Engineer: The target is bacterial uL24, a protein of the large ribosomal subunit. The site spans several strands and their adjoining loops.

Target sequence: MKIKTGDKVKVLSGREEVKGKVGKVIQVMHNKKSKKDYVVVEGVNMRKKHIRAGRGQAGQIVELPAPIHISNVMLIDPKTNKPTRVSYTQEGGEKKRIAKKSGEFLD

Starting nanobody: QLQLVESGGGLVQAGGSMRLSCAASGTSTFYDMGWHRQAPGKQRELVAKIFFIYTAYDDSVKGRFTISRDNTKNTVYLQMNSLKVEDTAVYYCAAALLMQDEPNYWGQGTQVTVSS

This is the structural model for those sequences.
């Protein structure tokens, strides 16, 4: 997967309140059936959710980061602190991610 | 195909404990996961759910049931302690990929029977 938990990403598009924001990926979500992938970014795309566990119960309202489609984020190179595309190389028989422009390892 | 597979159900005496497990097949991961139950002649009801860092429980199971998950195994658990006869039901695993009010993936269910 191009984006992994722990990566720093920038939101490239979407509503103005989220566009341009940077944060750490705290969850990666894959939907193999629809082939749509999402990320949850700490402190970004915060939405209120009403929590209700039983019928007729008053719930509580919490704020949590909502998923963002992976096409709307770009990885931040930890060495240059700039947005980067991801490429891959084989190192010791394992596929490793590298920042395309800088050539730095992301793993 | 994506499937939710429950395990761990069965017969238990009142006051006993039981742990249910639900594994999601494939590589899909879910924002929301949870457990619902349906007793004979009643509508299916939410028992517990886990989403992000939050959990929610029906009042009738608070303090007795604990939901947890292991995202590395794509699995959610329900630890049920101090079981009562009224906990007897078919327990369904449920999940949603995105932040939604309603689950859009369901397991086939596992029977939990609590005898007195």
């Amino acid at each position: 997967m191009k984006i992994k938990t722990g990566d720093k990403v920038k939101v490239l598009s979407g509503r103005e309140e989220v566009k341009g924001k940077v944060g750490k990926v705290i969850q990666v979500m894959h939907n193999k059936k629809s082939k749509k992938d999402y990320v949850v970014v700490e402190g970004v795309n915060m939405r209120k959710k009403h929590i209700r566990a039983g019928r007729g119960q008053a719930g509580q309202i919490v704020e949590l980061p909502a998923p963002i489609h992976i096409s709307n984020v770009m990885l931040i190179d930890p060495k240059t602190n700039k947005p980067t595309r991801v490429s891959y190389t084989q190192e010791g028989g394992e596929k490793k991610r590298i920042a395309k422009k800088s050539g730095e390892f992301l793993d | 195909q994506l499937q939710l597979v429950e395990s761990g159900g069965g017969l238990v005496q009142a006051g006993g404990s039981m742990r249910l497990s639900c594994a999601a097949s494939g590589t899909s991961t879910f924002y929301d996961m949870g457990w619902h139950r349906q007793a004979p002649g009643k509508q299916r009801e939410l028992v517990a759910k886990i989403f992000f860092i939050y959990t929610a429980y029906d009042d009738s199971v608070k303090g007795r049931f604990t939901i947890s998950r292991d995202n590395t195994k794509n699995t959610v658990y329900l630890q049920m302690n101090s079981l009562k006869v009224e906990d007897t039901a078919v327990y369904y695993c449920a999940a949603a990929l995105l932040m939604q009010d309603e689950p859009n993936y369901w397991g086939q269910g596992t029977q939990v029977t609590v005898s007195s």

Analyst: All structures and binding effects here are computed, not measured, and may be mistaken. Numbering is sequential along each chain, not by an antibody scheme. Each candidate is compared with its parent, the best design so far.

Engineer: What does isoleucine in place of Leu98, in the nanobody's CDR3, do?

Analyst: The starting design has no reliable pose, so its contacts are unknown. Predicted binding is about the same, and this candidate cannot be placed reliably either.

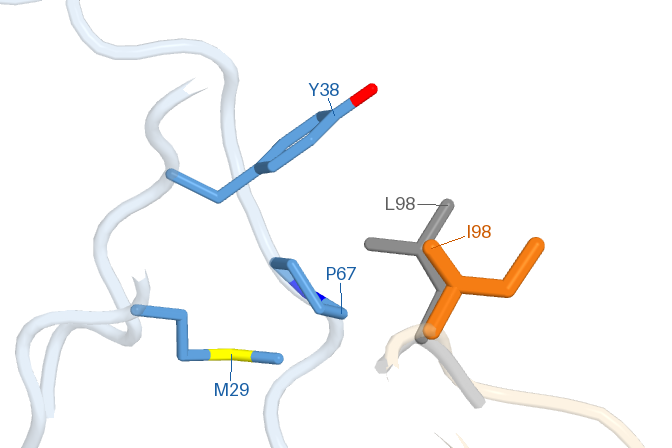
Isoleucine (orange) in place of Leu98 (gray), with target Met29, Tyr38 and Pro67 in blue. Here and below, any dashes link polar atoms that lie close in one sampled model; the text goes by what most predictions agree on, which may be fewer bonds.

Engineer: And arginine in place of Ser28 in CDR1, with histidine in place of Tyr54 in CDR2?

Analyst: The predicted effect is neutral, so the parent stays. A pose does emerge: His54 rests on target Val62 and hydrogen-bonds to the Glu63 backbone, while the binder's Arg28 grazes target Val28.

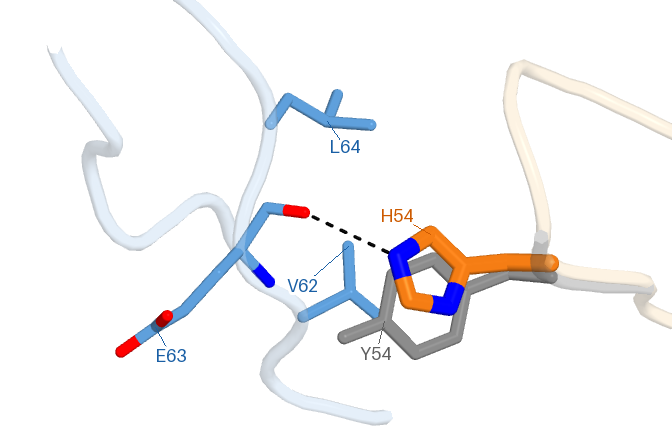
Histidine in place of Tyr54 by target Val62, Glu63 and Leu64, with the parent overlaid on the new pose.

Engineer: What about asparagine in place of Tyr105, in CDR3?

Analyst: That is predicted to weaken binding. Neither version has a dependable pose, so contacts cannot explain it.

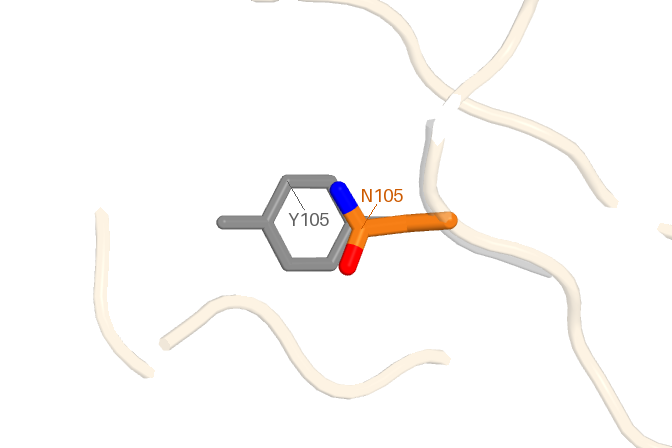
Asparagine in place of Tyr105, with the parent overlaid on the new pose and no target residue nearby.

Engineer: Aspartate in place of Tyr31, in CDR1?

Analyst: It is a poorer predicted binder. The pose remains uncertain, though trading an aromatic ring for a small charged group may remove useful packing surface.

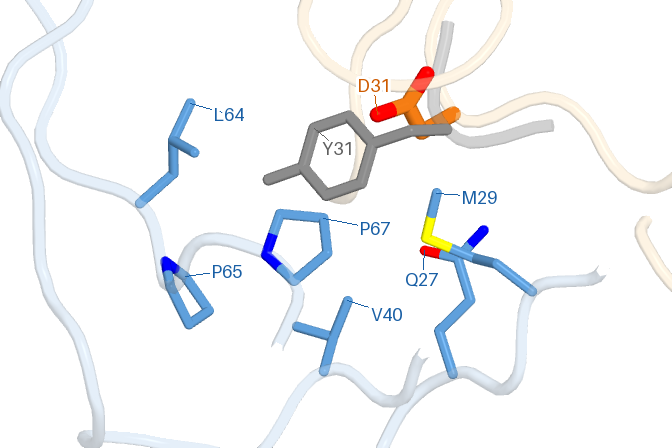
Aspartate in place of Tyr31, near target Met29, Val40 and Pro67.

Engineer: What does histidine in place of Tyr54 do alone?

Analyst: Predicted binding hardly changes, and without the accompanying arginine there is no trustworthy pose.

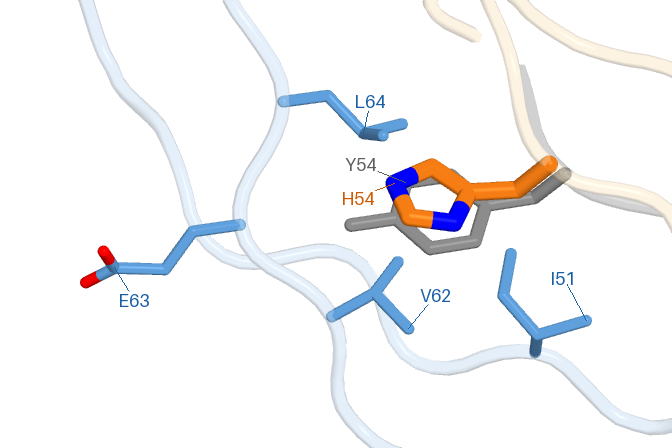
Histidine in place of Tyr54, near target Ile51, Val62 and Leu64.

Engineer: And tyrosine in place of Ser28?

Analyst: The predicted effect is negligible, and the nanobody's placement stays unresolved.

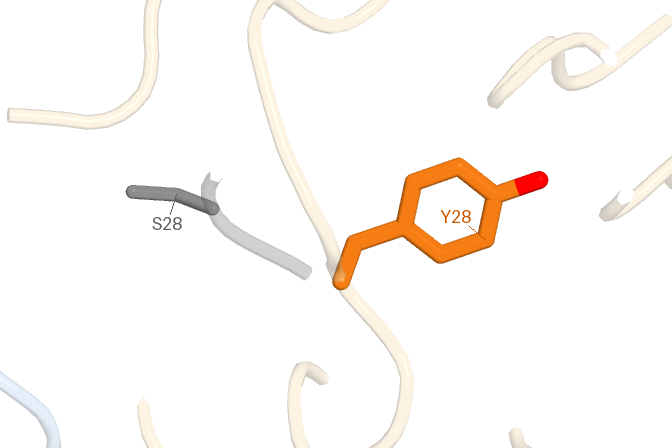
Tyrosine in place of Ser28, with the parent overlaid on the new pose and no target residue nearby.

Engineer: What about leucine in place of Tyr54?

Analyst: Predicted binding is far stronger, and this candidate becomes the parent. It has a defined pose, with Leu54 against target Val62 and Leu64. These nonpolar strand residues probably suit an aliphatic side chain better than the more polar rings of tyrosine or histidine.

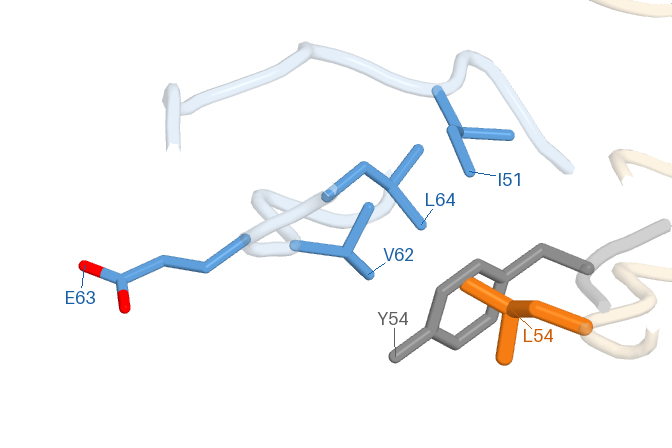
Leucine in place of Tyr54, near target Ile51, Val62 and Leu64.

Engineer: Leucine in place of Phe52, also in CDR2?

Analyst: Phe52 lies against target Gln27, Met29 and Val40. The mutation is predicted to destabilize the complex. Leucine keeps Gln27 and Val40 but exchanges Met29 for Pro65, and a new salt bridge from binder Glu45 to target Arg55 does not compensate. Leucine's shape may fit this spot less well.

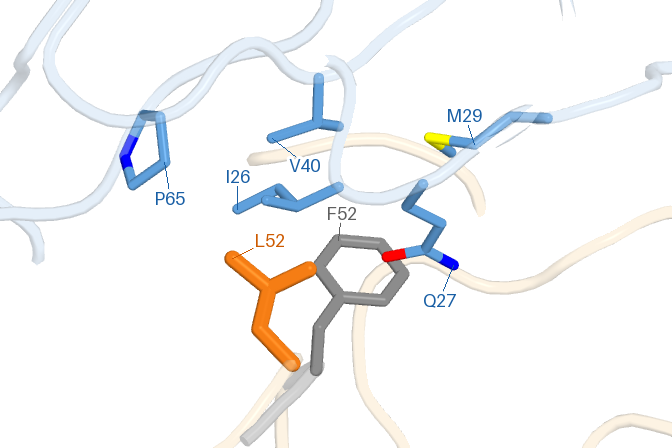
Leucine in place of Phe52, near target Gln27, Met29, Val40 and Pro65.

Engineer: How about leucine in place of Ser28 together with methionine in place of Tyr31?

Analyst: Ser28 hydrogen-bonds to the target's Lys32 backbone. Tyr31 sits among target Met29, Val40, Leu64 and Pro67 and hydrogen-bonds to the Pro65 backbone. The pair is predicted to weaken binding greatly, and no reliable pose remains. Neither new side chain can donate those hydrogen bonds, a plausible cause, but their effects cannot be separated.

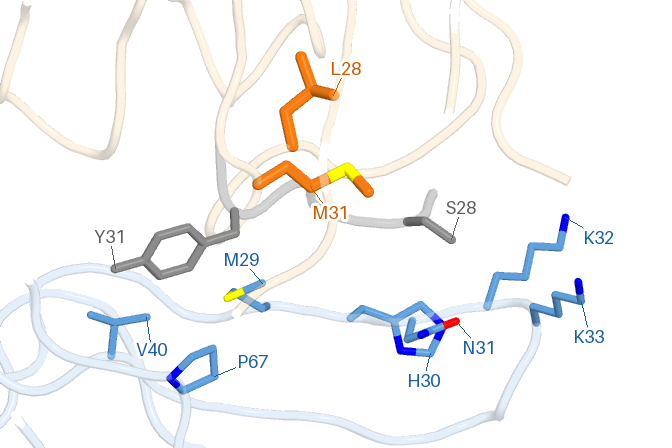
Leucine in place of Ser28 and methionine in place of Tyr31, overlaid on the parent's pose near target Met29, Lys32 and Pro67.

Engineer: In CDR3, phenylalanine in place of Met99 with serine in place of Gln100?

Analyst: Met99 nestles against target Arg47, Lys49 and Ala66, and the binder's Gln100 backbone hydrogen-bonds to that lysine. This is a much poorer predicted binder, with an uncertain pose. A rigid ring may not fit where methionine bends, although the serine could contribute.

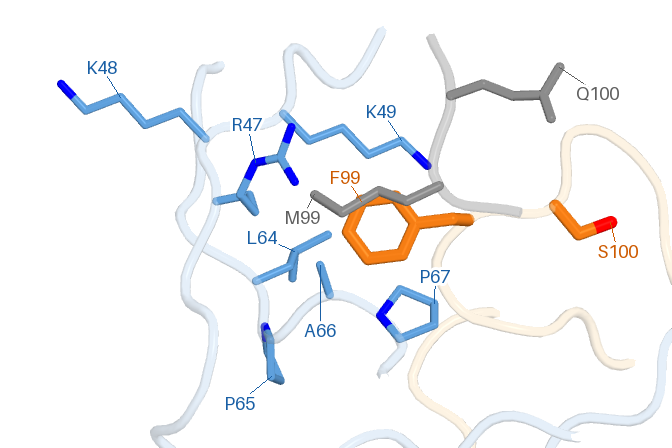
Phenylalanine in place of Met99 and serine in place of Gln100, near target Arg47, Lys49 and Ala66.

Engineer: Leucine in place of Asp101, in the same loop?

Analyst: Asp101 only brushes target Lys49 and His50. The predicted effect is strongly negative, and the pose becomes unreliable. Such light contacts do not explain the loss; perhaps aspartate supports the loop's shape or complements the nearby positive charge.

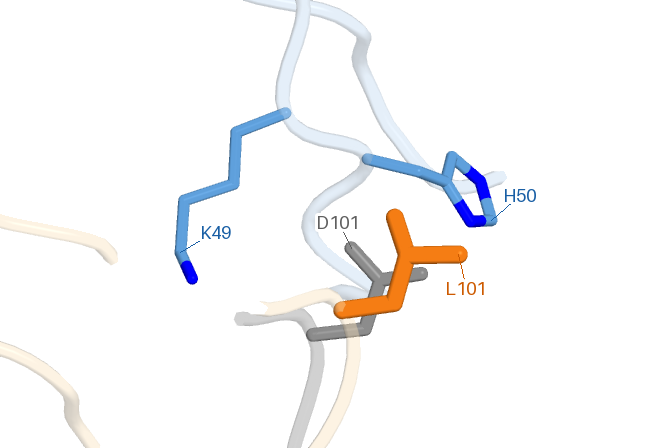
Leucine in place of Asp101, near target Lys49 and His50.

Engineer: And tryptophan in place of Met99?

Analyst: This replaces the side chain lying on target Arg47, Lys49 and Ala66. Predicted binding is far weaker, with no dependable pose. Here position 99 alone is responsible, and the bulky indole probably fits poorly.

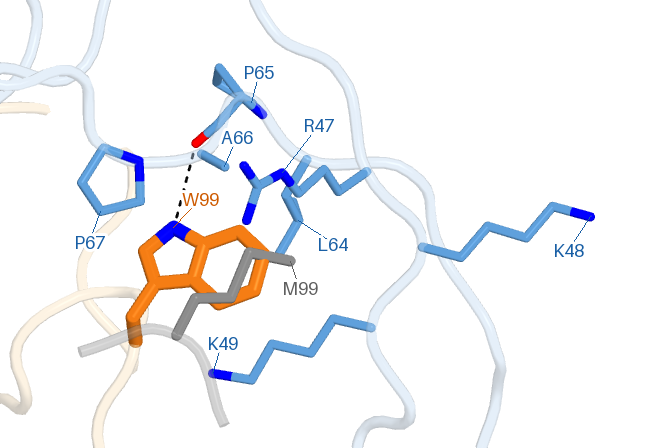
Tryptophan in place of Met99, near target Arg47, Lys49 and Ala66.

Engineer: What does glutamate in place of Phe51, in CDR2, do?

Analyst: Phe51 contacts target Lys49, Ile51 and Leu64. Predicted binding is essentially unchanged, so phenylalanine stays. Glutamate loses Leu64 but keeps the other two and forms a salt bridge with Lys49, while CDR1's hydrogen bonds rearrange. The charge pairing may offset the lost nonpolar contact.

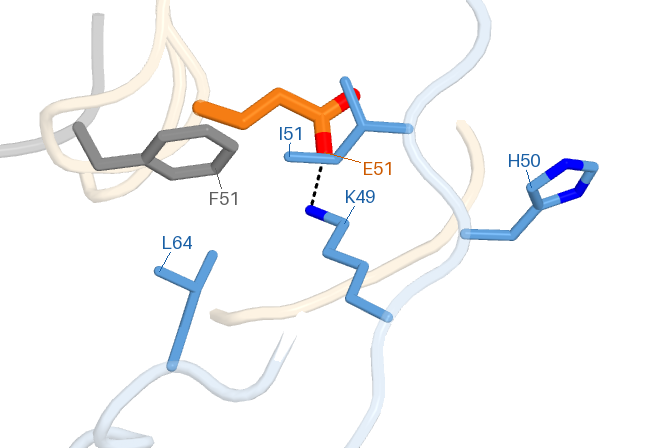
Glutamate in place of Phe51, near target Lys49, Ile51 and Leu64.

Engineer: In CDR1, phenylalanine in place of Tyr31 with tryptophan in place of Asp32?

Analyst: Tyr31 bonds to the target's Pro65 backbone, and Asp32 forms a salt bridge with target Lys49. Together the mutations are predicted to destabilize the complex. Phenylalanine preserves the ring's packing without the hydrogen bond, tryptophan finds no lasting contact, and binder Gln100 loses its bond to Lys49. The missing polar interactions probably matter, though neither mutation is isolated.

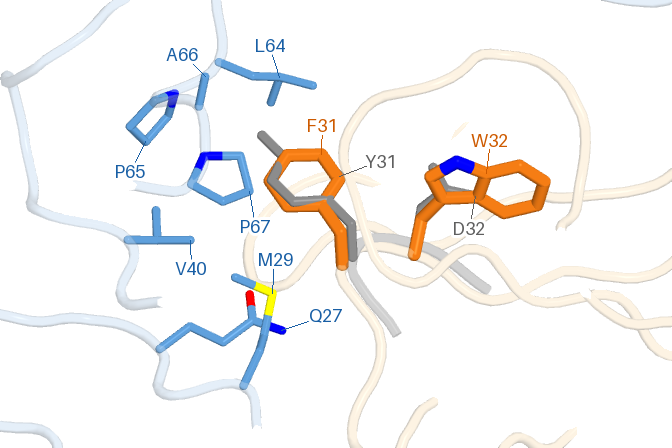
Phenylalanine in place of Tyr31 and tryptophan in place of Asp32, near target Met29, Val40 and Pro65.

Engineer: Isoleucine in place of Phe52?

Analyst: The parent's ring touches target Gln27, Met29 and Val40. The mutation is predicted to strengthen binding and is carried forward with Leu54. Ile52 meets target Ile26 and Gln27, while binder Thr29 loses contact with target Met29. Since the equally sized leucine fares worse, the gain may come from branching and the Ile26 contact.

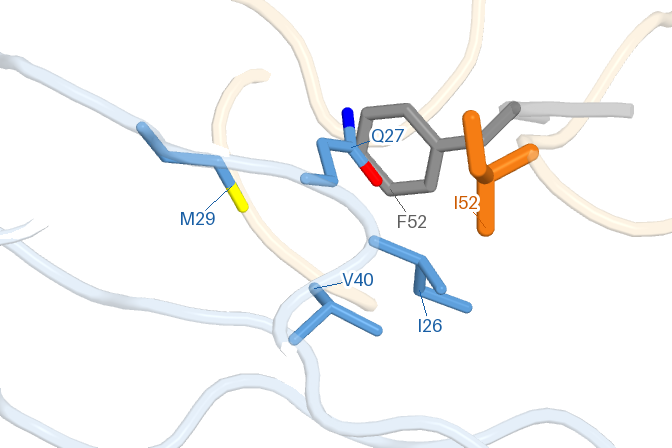
Isoleucine in place of Phe52, near target Ile26, Gln27, Met29 and Val40.

Engineer: What about threonine in place of Tyr31?

Analyst: Tyr31 still covers target Met29, Val40, Leu64 and Pro67 and bonds to Pro65. Predicted binding is much weaker, and the placement is unclear. Threonine has a hydroxyl, but is probably too short to reach that backbone or cover the patch.

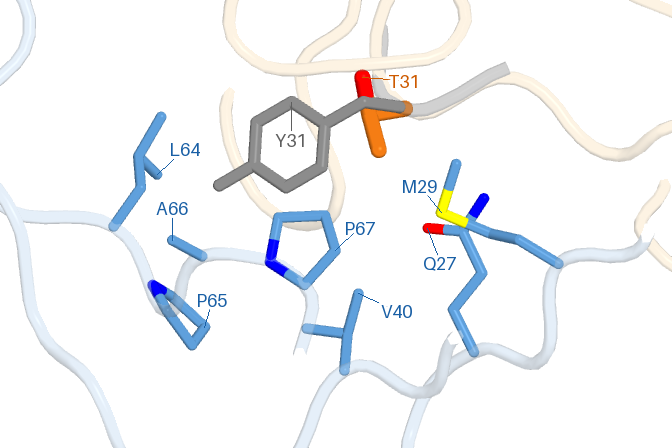
Threonine in place of Tyr31, near target Met29, Val40, Pro65 and Pro67.

Engineer: Asparagine in place of Thr27 in CDR1, with alanine in place of Ile52?

Analyst: Thr27 skims target His30 and Lys32, and Ile52 rests on target Ile26 and Gln27. The predicted effect is positive, making this the parent. Asn27 settles against Lys32, and alanine keeps both of isoleucine's partners. Binder Tyr31 loses target Leu64, but its backbone gains a hydrogen bond to Gln27. A smaller residue at 52 may let CDR1 shift, although neither mutation can be credited alone.

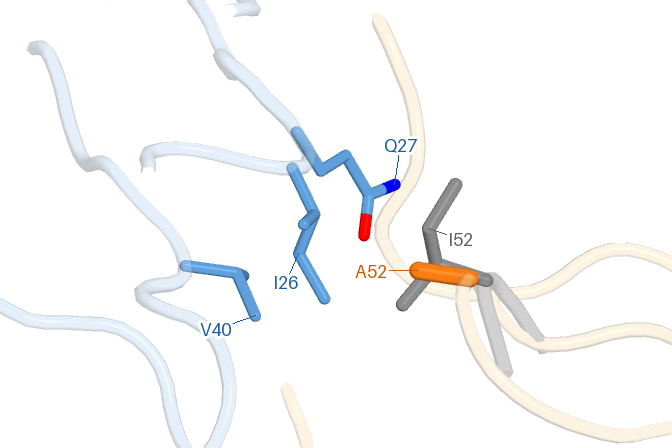
Alanine in place of Ile52, near target Ile26, Gln27 and Val40.

Engineer: Glutamate in place of Asp58, in CDR2?

Analyst: Asp58 just reaches target Gln57. Predicted binding is about level, so aspartate stays. The longer glutamate leans on Gln57 and hydrogen-bonds to it, but such a bond to a loop may gain little over bonding to water.

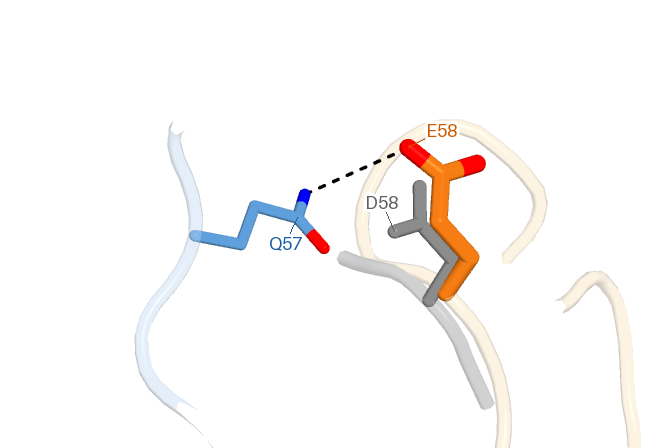
Glutamate in place of Asp58, near target Gln57.

Engineer: And tyrosine in place of Ser28 with glutamine in place of Met99?

Analyst: Ser28 bonds to the target's Lys32 backbone, and Met99 now contacts target Arg47, Lys49, Leu64, Ala66 and Pro67. The pair is predicted to destabilize the complex severely, leaving no credible pose. Glutamine may be too polar for methionine's place, and tyrosine may break serine's bond. Its earlier neutral result, on a parent without a reliable pose, does not rule that out.

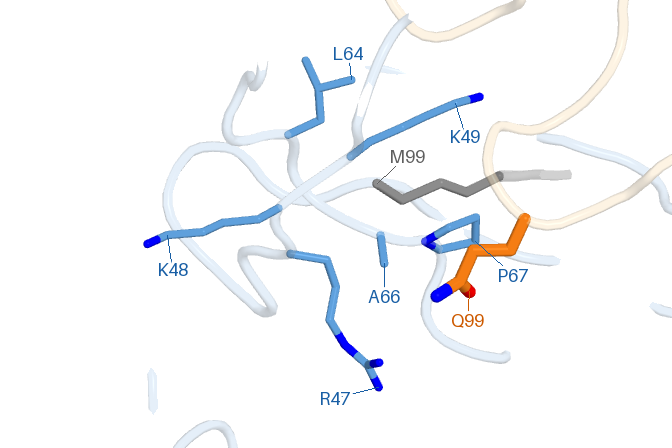
Glutamine in place of Met99, near target Arg47, Lys49, Leu64, Ala66 and Pro67.

Engineer: Which candidate is best overall?

Analyst: The one with asparagine in place of Thr27, alanine in place of Phe52 and leucine in place of Tyr54. Its predicted binding is far stronger than the starting design's, with moderate confidence in the interface.

Its sequence: QLQLVESGGGLVQAGGSMRLSCAASGNSTFYDMGWHRQAPGKQRELVAKIFAILTAYDDSVKGRFTISRDNTKNTVYLQMNSLKVEDTAVYYCAAALLMQDEPNYWGQGTQVTVSS

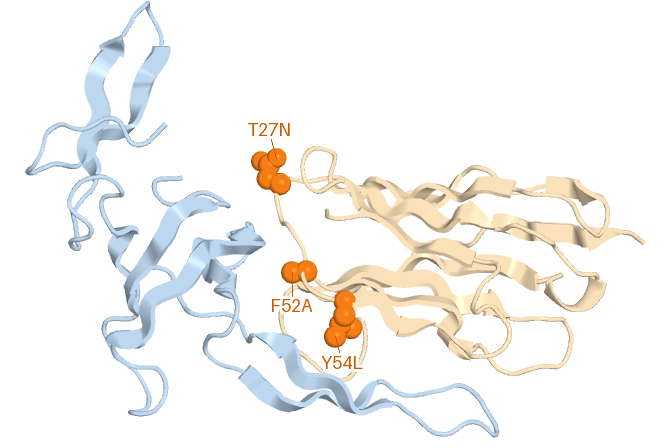
The whole complex, with the target pale blue, the nanobody pale orange and the side chains that differ from the start as orange spheres.

Engineer: What does this target want from a binder?

Analyst: The predictions favor nonpolar packing on its strands, bordered by backbone hydrogen bonds. That means leucine at binder position 54 against target Val62 and Leu64, tyrosine at 31 supplying both a ring and a hydroxyl, and flexible methionine at 99 beside target Arg47, Lys49 and Ala66. Position 52 does best touching target Ile26 and Gln27, as isoleucine or as alanine paired with binder Asn27. The binder's Ser28 and Thr29 hold the target backbone at Lys32 and His30.

The predictions also favor keeping the binder's Asp101, Tyr105 and probably Asp32, while glutamate at 51 or 58 adds polar contacts without clear benefit. They disfavor aromatic rings at 99, leucine at 52 and replacing Tyr31.